Engineer: The binder covers a largely helical face of a Flavobacterium DUF4252 domain-containing protein, along with an adjoining strand and loop.

The target sequence is MKKILLFLSIFFLIISCKKSKEENLKNEIENEITTNLNDPSSYEFNYFHLDSVEYIVHKEIVAENLKEIDNLQNQKNKRLEKRIEFLKSQNQFYNLLNKNKYKGIFSFRGNNKFGAKILAEYSFEADSTYKLIYLKDNTGDTIYKDPEILIQENDKFIKDAEKMINESK

The starting binder is SKEKILALIQKLIKGIFAFEYLLKKFKELLDDDDDDKKKKKKIKKTIEIMDKYKKIMRKAIKKIEKEMEEEDDD

The two are predicted to dock like this:
């Protein structure tokens, strides 16, 4: 009896927490949209659609590690065994982080710069904790991106841009 | 943590300065006498992306600073 009631209580709390996080995500997106509108008072919510998508954390890194492991194994050098074990351990860690992420559409009506009310459908992604990653408008332009992701992309972009400059010399 | 938030702001500001320097260099490459249209198209695209990133980074800094001010008032 008490075990069954405890399981039902835990299950209900999990469902309520999920609904609260979805509502917070919706509200965060709404705030980003209204802050960027020419006429925020014209804003009319239409629908919010959220899909769960299986997310393989660092898929490209995992694939690169497998290729490097194969290359290191072909060298048949026992001194490389710690390097191989590190790469295997890193991939095992990323595979354990395999989590859903969320993608979706946020639709609303609002006045454009000419005062005509239009229907808009913005696209977004959120991580497994319902944290907004990015929001893009109808044309694919980024309205919002998570600052920590911005910093990571900046570092890579700066390196690629410096390489491009050096190759032009 | 206030220190983590300030670190985020500092990293975003550093990114903006790096982009401003790179934009200057890319605009100099675009003014070069080189007739390679494929290279210049790639340079123009890179400039466009950097300008968009700067706008988003400035917006992020302003939002974070506003959130810090609201917490201090509470």
């Amino acid at each position: 009896m008490k075990k069954i009631l405890l399981f039902l209580s835990i299950f209900f709390l999990i469902i309520s927490c999920k609904k609260s996080k979805e509502e917070n995500l919706k509200n965060e997106i709404e705030n980003e949209i209204t802050t960027n509108l020419n006429d925020p008072s014209s804003y009319e919510f239409n629908y919010f659609h959220l899909d769960s998508v299986e997310y393989i954390v660092h898929k490209e890194i995992v694939a690169e590690n497998l290729k490097e492991i194969d290359n290191l194994q072909n060298q048949k050098n026992k001194r490389l065994e710690k390097r191989i074990e590190f790469l295997k351990s890193q991939n095992q860690f990323y595979n354990l982080l395999n989590k859903n992420k969320y993608k979706g559409i946020f639709s609303f009506r609002g006045n454009n710069k000419f005062g005509a009310k239009i229907l808009a459908e913005y696209s977004f992604e959120a991580d497994s904790t319902y944290k907004l990653i990015y929001l893009k408008d109808n044309t694919g332009d980024t309205i919002y991106k998570d600052p920590e992701i911005l910093i990571q992309e900046n570092d890579k972009f700066i390196k690629d841009a410096e390489k491009m400059i050096n190759e032009s010399k | 943590s206030k220190e983590k938030i300030l670190a985020l702001i500092q990293k975003l500001i550093k990114g903006i300065f790096a982009f401003e320097y790179l934009l200057k260099k890319f605009k100099e490459l675009l003014d070069d006498d080189d007739d390679d249209k494929k290279k210049k198209k790639k340079i123009k695209k890179t400039i466009e992306i950097m300008d968009k990133y700067k706008k988003i980074m400035r917006k992020a800094i302003k939002k974070i600073e506003k959130e810090m001010e609201e917490e201090d008032d509470d």

Analyst: Two binder helices lie against that surface. All structures here are computed, and each change in binding is a prediction model's assessment of the interface rather than a measurement.

Engineer: Does the binder with leucine 8 to methionine and lysine 63 to arginine retain, exceed or fall short of the starting design's binding?

Analyst: It is predicted to exceed it, and becomes the current lead. On the first helix, methionine packs against target Ile151, which leucine only grazed. On the second, arginine keeps the salt bridge to target Glu32 and also rests against Tyr144. Either gain could be responsible.

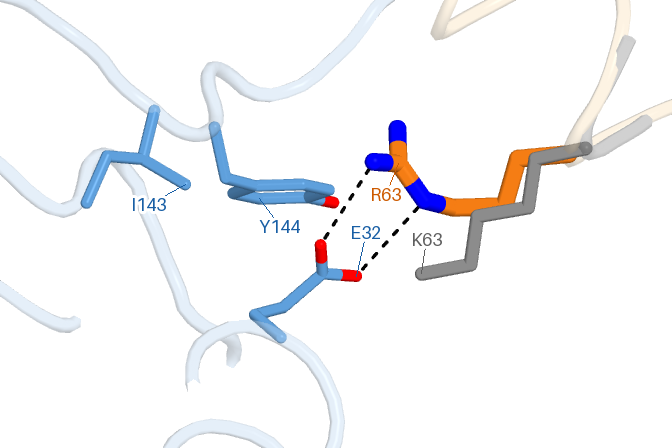
Lysine 63 to arginine beside target Glu32, Ile143 and Tyr144, with the old side chain gray, the new one orange and target residues blue. Throughout, dashed lines are the polar contacts of just the one model drawn; only those that persist from model to model count as bonds in the text.

Engineer: With isoleucine 47 to leucine and isoleucine 49 to serine, binding stays about equal. True or false?

Analyst: False; predicted binding is far worse, with no reliable placement of the binder. Isoleucine 49 packed against target Phe157, while isoleucine 47 had no lasting target contact. Small, polar serine is the likelier culprit, though it isn't isolated.

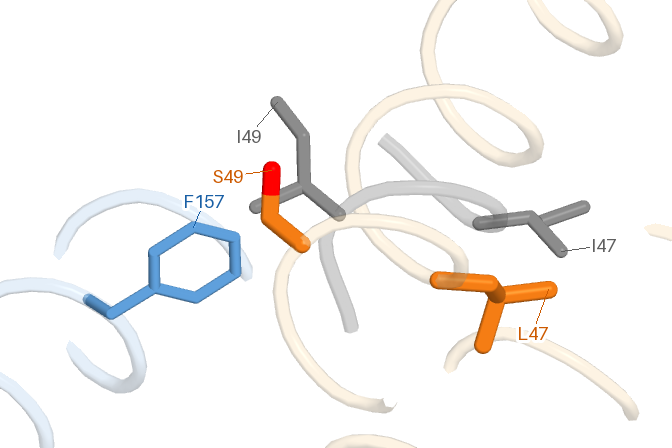
Isoleucine 49 to serine and isoleucine 47 to leucine near target Phe157, overlaid on the lead's pose.

Engineer: Tell me if threonine 46 to serine with arginine 63 to leucine compromises binding.

Analyst: Yes, severely in the prediction, which yields no dependable pose. Threonine lay against target Phe157, and serine lacks its methyl group. Leucine cannot reproduce arginine's salt bridge to target Glu32. Either loss might matter.

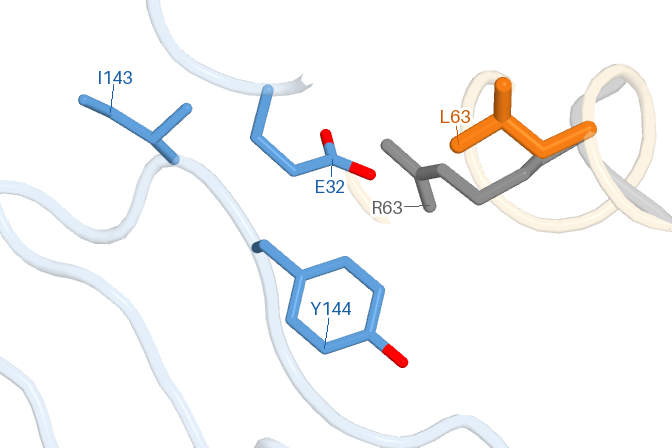
Arginine 63 to leucine near target Glu32, Ile143 and Tyr144, overlaid on the lead's pose.

Engineer: Would ordering isoleucine 49 to asparagine with arginine 63 to asparagine give me a better binder?

Analyst: No, a worse one is expected. Asparagine 49 only skims target Phe157, and asparagine 63 hardly reaches target Glu32. Short, neutral amides seem poor replacements for both hydrophobic packing and a charge pair.

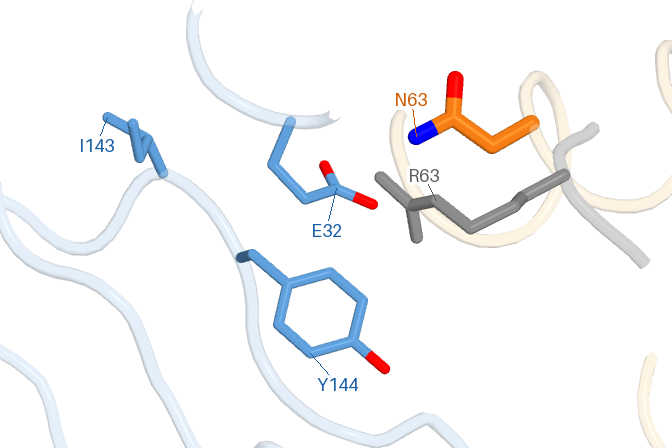
Arginine 63 to asparagine beside target Glu32, Ile143 and Tyr144.

Engineer: How does lysine 4 to valine with isoleucine 56 to methionine compare with the current lead?

Analyst: It retains about the same predicted binding, so the lead stays. Valine gives up a salt bridge to target Glu148. Methionine keeps target Leu150 and trades Thr142 for Tyr144. Both substitutions may be harmless, or their effects may cancel.

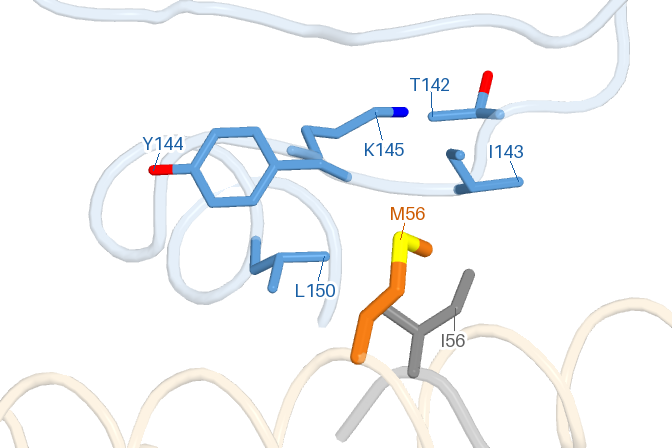
Isoleucine 56 to methionine among target Thr142, Ile143, Tyr144, Lys145 and Leu150.

Engineer: Phenylalanine 26 to valine binds about as well as the current lead. True or false?

Analyst: False; it is modelled to bind worse. The ring on the first helix spanned target Ala161, Met164 and Ile165, whereas valine reaches only Ile165. Binder Thr46 and Met50 leave target Phe157 for Met164 and Ala161, respectively. This patch apparently needs more bulk than valine offers.

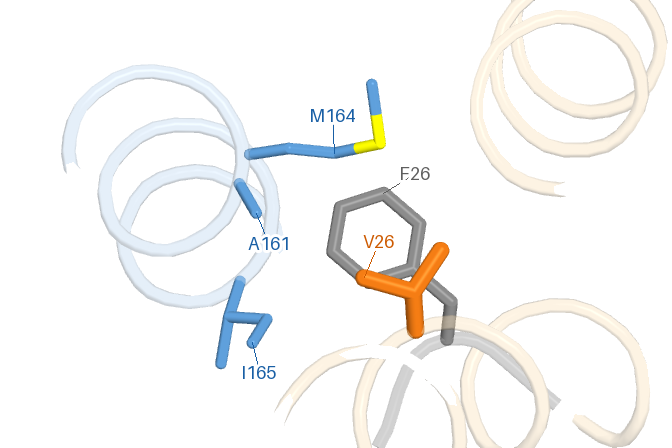
Phenylalanine 26 to valine facing target Ala161, Met164 and Ile165.

Engineer: Does tyrosine 53 to arginine compromise binding?

Analyst: It strengthens predicted binding, giving a new lead. Tyrosine, midway along the second helix, packed on target Leu150 and hydrogen-bonded to Glu153. Arginine forms a salt bridge with target Glu153, plus hydrogen bonds to Asn154 and the Leu150 backbone. That network seems to outweigh the like charge of nearby target Lys145.

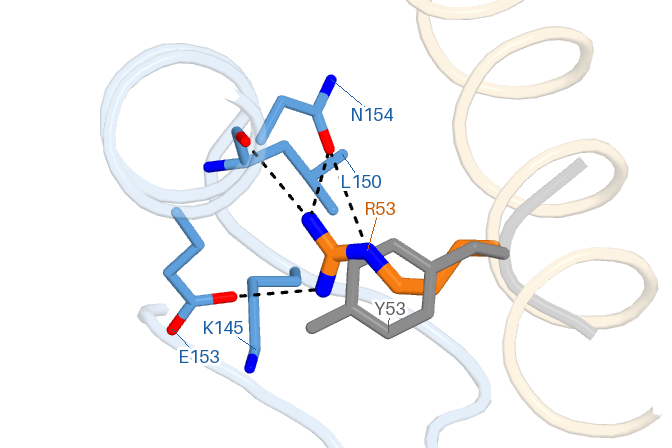
Tyrosine 53 to arginine among target Lys145, Leu150, Glu153 and Asn154.

Engineer: Would leucine 29 to asparagine with arginine 53 to isoleucine be a better binder to order?

Analyst: No, it is predicted to be far worse, without a trustworthy pose. Leucine packed against target Ile165 and Ser168, a job that suits polar asparagine poorly. Isoleucine cannot make arginine's salt bridge or side-chain hydrogen bonds. Both could contribute.

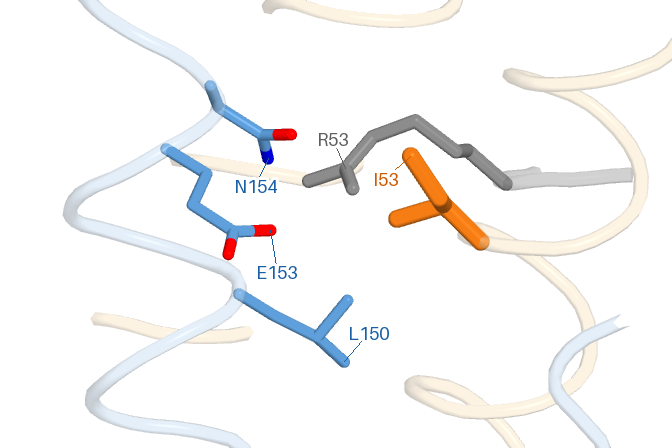
Arginine 53 to isoleucine near target Leu150, Glu153 and Asn154, overlaid on the lead's pose.

Engineer: Where does phenylalanine 19 to tryptophan with arginine 53 to serine stand against the current lead?

Analyst: It falls far short in the prediction, and its placement is uncertain. Tryptophan may crowd the space phenylalanine filled against target Asn154, Phe157 and Ile158, while serine is too short and uncharged to replace arginine's network.

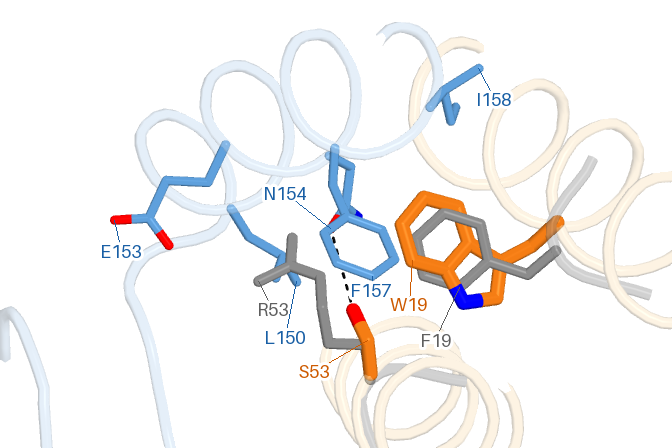
Phenylalanine 19 to tryptophan and arginine 53 to serine with target Leu150, Glu153, Asn154, Phe157 and Ile158.

Engineer: Phenylalanine 19 to leucine with arginine 63 to lysine matches the current lead. True or false?

Analyst: True, their computed binding is about equal, and the lead stays. Leucine touches the same target residues, Asn154, Phe157 and Ile158, so a ring appears optional. Lysine loses the packing on target Tyr144 but preserves the Glu32 salt bridge, suggesting that charge matters more.

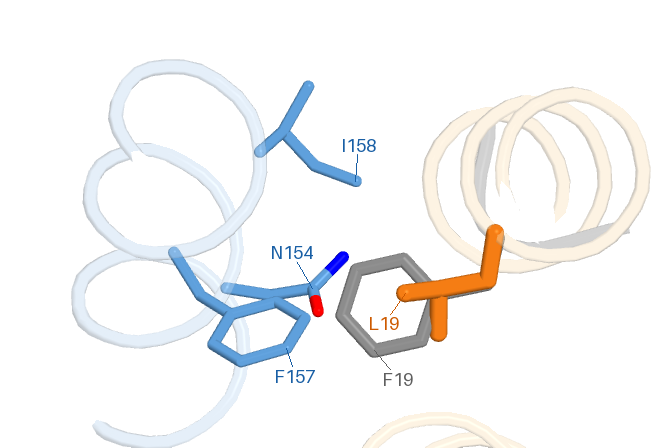
Phenylalanine 19 to leucine against target Asn154, Phe157 and Ile158.

Engineer: Tell me if lysine 52 to tyrosine with arginine 63 to tyrosine hurts binding.

Analyst: Yes, predicted binding drops sharply. Tyrosine 52 hydrogen-bonds to the backbone of target Thr142, and tyrosine 63 packs on target Tyr144, but the salt bridges to Asp141 and Glu32 are gone. Neutral rings probably cannot compensate beside these acids.

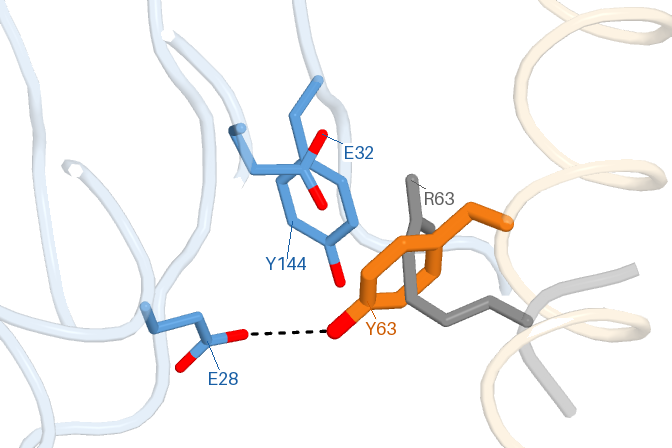
Arginine 63 to tyrosine near target Glu28, Glu32 and Tyr144.

Engineer: Would ordering isoleucine 56 to leucine with alanine 60 to threonine improve on what I have?

Analyst: Yes, a better binder is expected, and it becomes the current lead. Leucine keeps target Thr142 and Leu150 and adds Tyr144. Threonine packs on target Pro147, which alanine merely brushed. Binder Leu12 and Met57 also reach target Leu150. A snugger fit is the likely reason, though the credit cannot be divided.

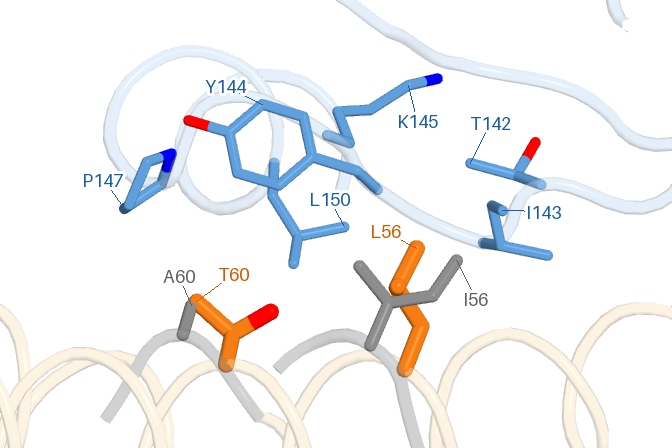
Isoleucine 56 to leucine and alanine 60 to threonine with target Thr142, Ile143, Tyr144, Lys145, Pro147 and Leu150.

Engineer: Does arginine 63 to phenylalanine retain, exceed or fall short of the current lead's binding?

Analyst: It is predicted to fall short. The salt bridge to target Glu32 and packing on Tyr144 give way to glancing contacts with Glu32, Thr35, Asn36 and Ile143. As a lone substitution, it supports a preference for positive charge here.

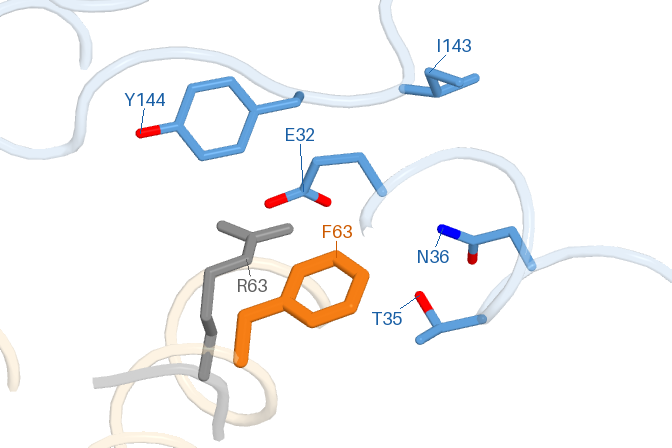
Arginine 63 to phenylalanine near target Glu32, Thr35, Asn36, Ile143 and Tyr144.

Engineer: Isoleucine 9 to valine with lysine 14 to glutamate leaves binding about equal. True or false?

Analyst: True in the prediction, so the lead is unchanged. Neither first-helix position holds a steady target contact before or after, which probably explains why even a charge reversal is tolerated.

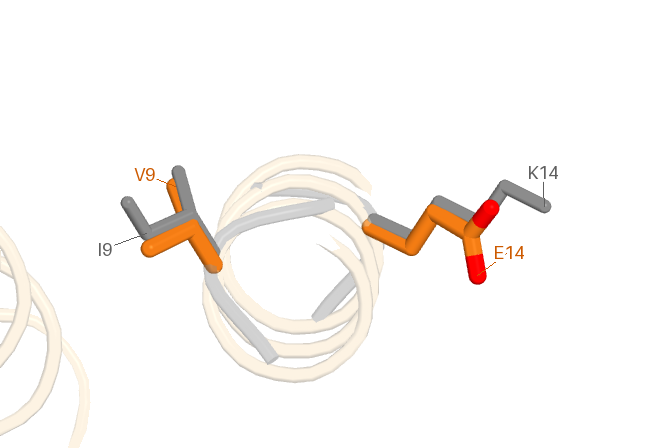
Isoleucine 9 to valine and lysine 14 to glutamate, with no target residue close enough to draw.

Engineer: Is binding compromised by phenylalanine 26 to arginine with arginine 63 to glutamine?

Analyst: Yes, modelled binding is far worse. Arginine 26 abandons the hydrophobic patch of target Ala161, Met164 and Ile165, and binder Leu29 and Lys42 lose their packing on it too. Glutamine still touches target Tyr144, but offers Glu32 only a hydrogen bond. Both changes plausibly cost something.

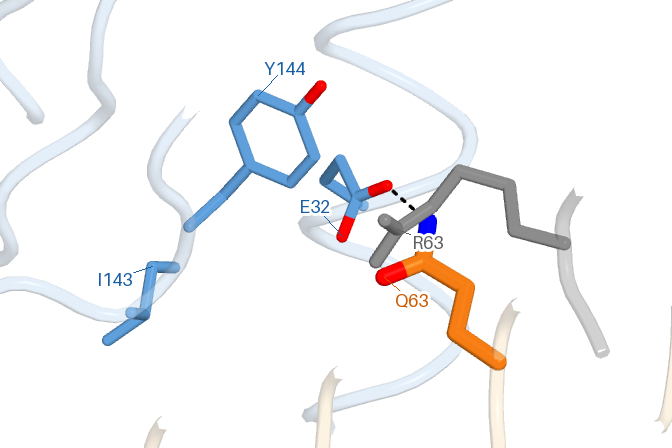
Arginine 63 to glutamine beside target Glu32, Ile143 and Tyr144.

Engineer: Would arginine 53 to tyrosine with threonine 60 to phenylalanine give me a better binder?

Analyst: No, a far worse one is predicted. Tyrosine returns to packing on target Leu150 and hydrogen-bonding to Glu153, surrendering arginine's network. Phenylalanine still meets target Pro147, but binder Leu12 and Met57 lose target Leu150, so the ring may add to the damage by wedging the surfaces apart.

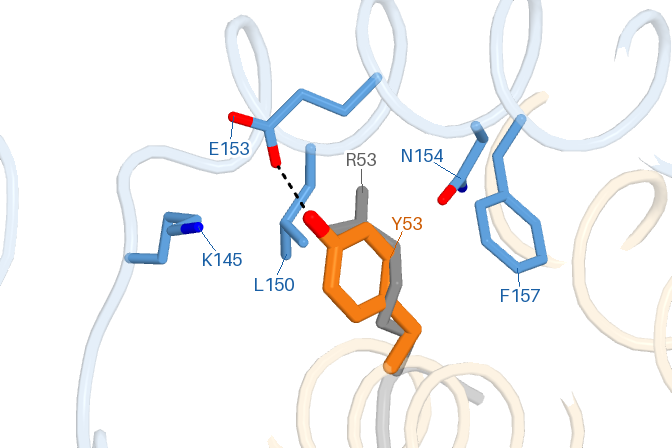
Arginine 53 to tyrosine among target Lys145, Leu150, Glu153, Asn154 and Phe157.

Engineer: How does alanine 18 to leucine with threonine 46 to serine measure up?

Analyst: It retains about the same predicted binding, and the lead stands. Leucine packs on target Ile158 as alanine did. Serine, like threonine in this lead, only grazes target Phe157 and Met164. That hints that arginine 63 to leucine caused the earlier failure involving this serine, although the background differs.

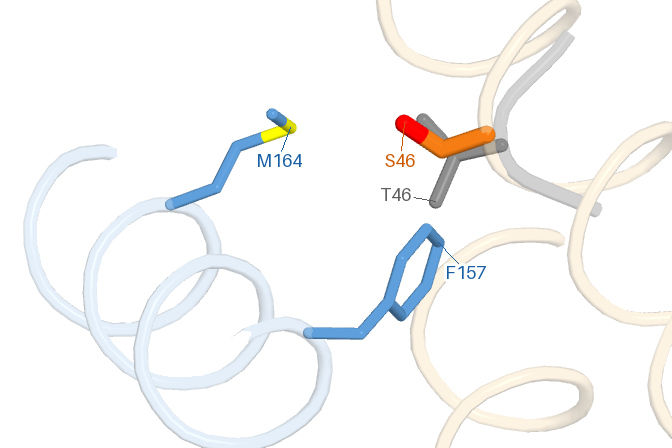
Threonine 46 to serine near target Phe157 and Met164.

Engineer: Leucine 29 to valine with lysine 59 to arginine binds about like the current lead. True or false?

Analyst: True, computed binding is about equal, so neither is adopted. Valine keeps target Ser168 but loses Ile165. Arginine keeps the hydrogen bond to target Asn36 but loses the one to the Ile143 backbone. These outlying sites seem to tolerate conservative changes.

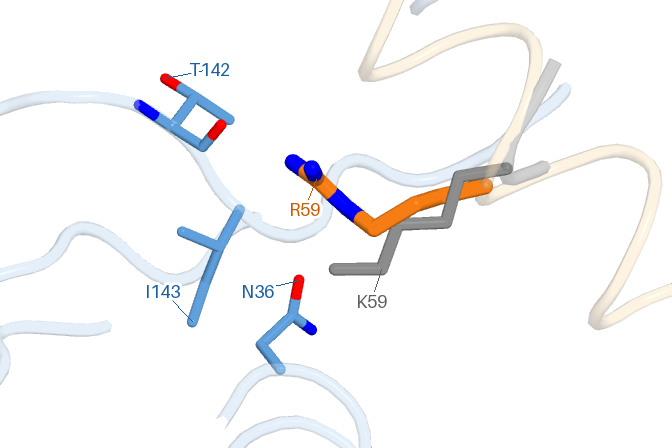
Lysine 59 to arginine beside target Asn36, Thr142 and Ile143.

Engineer: Which design is best overall?

Analyst: The one combining leucine 8 to methionine, tyrosine 53 to arginine, isoleucine 56 to leucine, alanine 60 to threonine and lysine 63 to arginine. It is predicted to bind far better than the start, with a confidently modelled interface.

Its sequence is SKEKILAMIQKLIKGIFAFEYLLKKFKELLDDDDDDKKKKKKIKKTIEIMDKRKKLMRKTIKRIEKEMEEEDDD

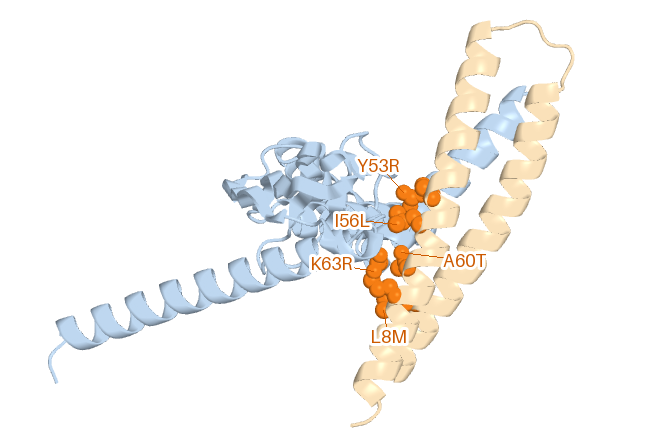
The final complex, with the target pale blue, the binder pale orange and side chains that differ from the start as orange spheres.

Engineer: What does this target want from a binder?

Analyst: The predictions favor hydrophobic packing along its helical face, backed by positive charges at its acidic residues. At binder position 26 they favor phenylalanine against target Ala161, Met164 and Ile165. Around target Phe157, they favor phenylalanine or leucine at binder position 19 and probably a hydrophobic residue at 49. Binder Leu56 and Thr60 suit the area around target Tyr144, Pro147 and Leu150, while binder Met8 covers target Ile151.

Among the charges, the clearest preferences are arginine at binder position 53 for target Glu153 and Asn154, and arginine or lysine at 63 for target Glu32. Binder Lys52 opposite target Asp141 also looks worth keeping.

The predictions argue against neutralizing those charges, shrinking position 26, or putting polar side chains at 26, 29 or 49. Tryptophan at 19 and phenylalanine at 60 are suspect too. Apart from valine at 26 and phenylalanine at 63, however, these warnings rest on paired substitutions.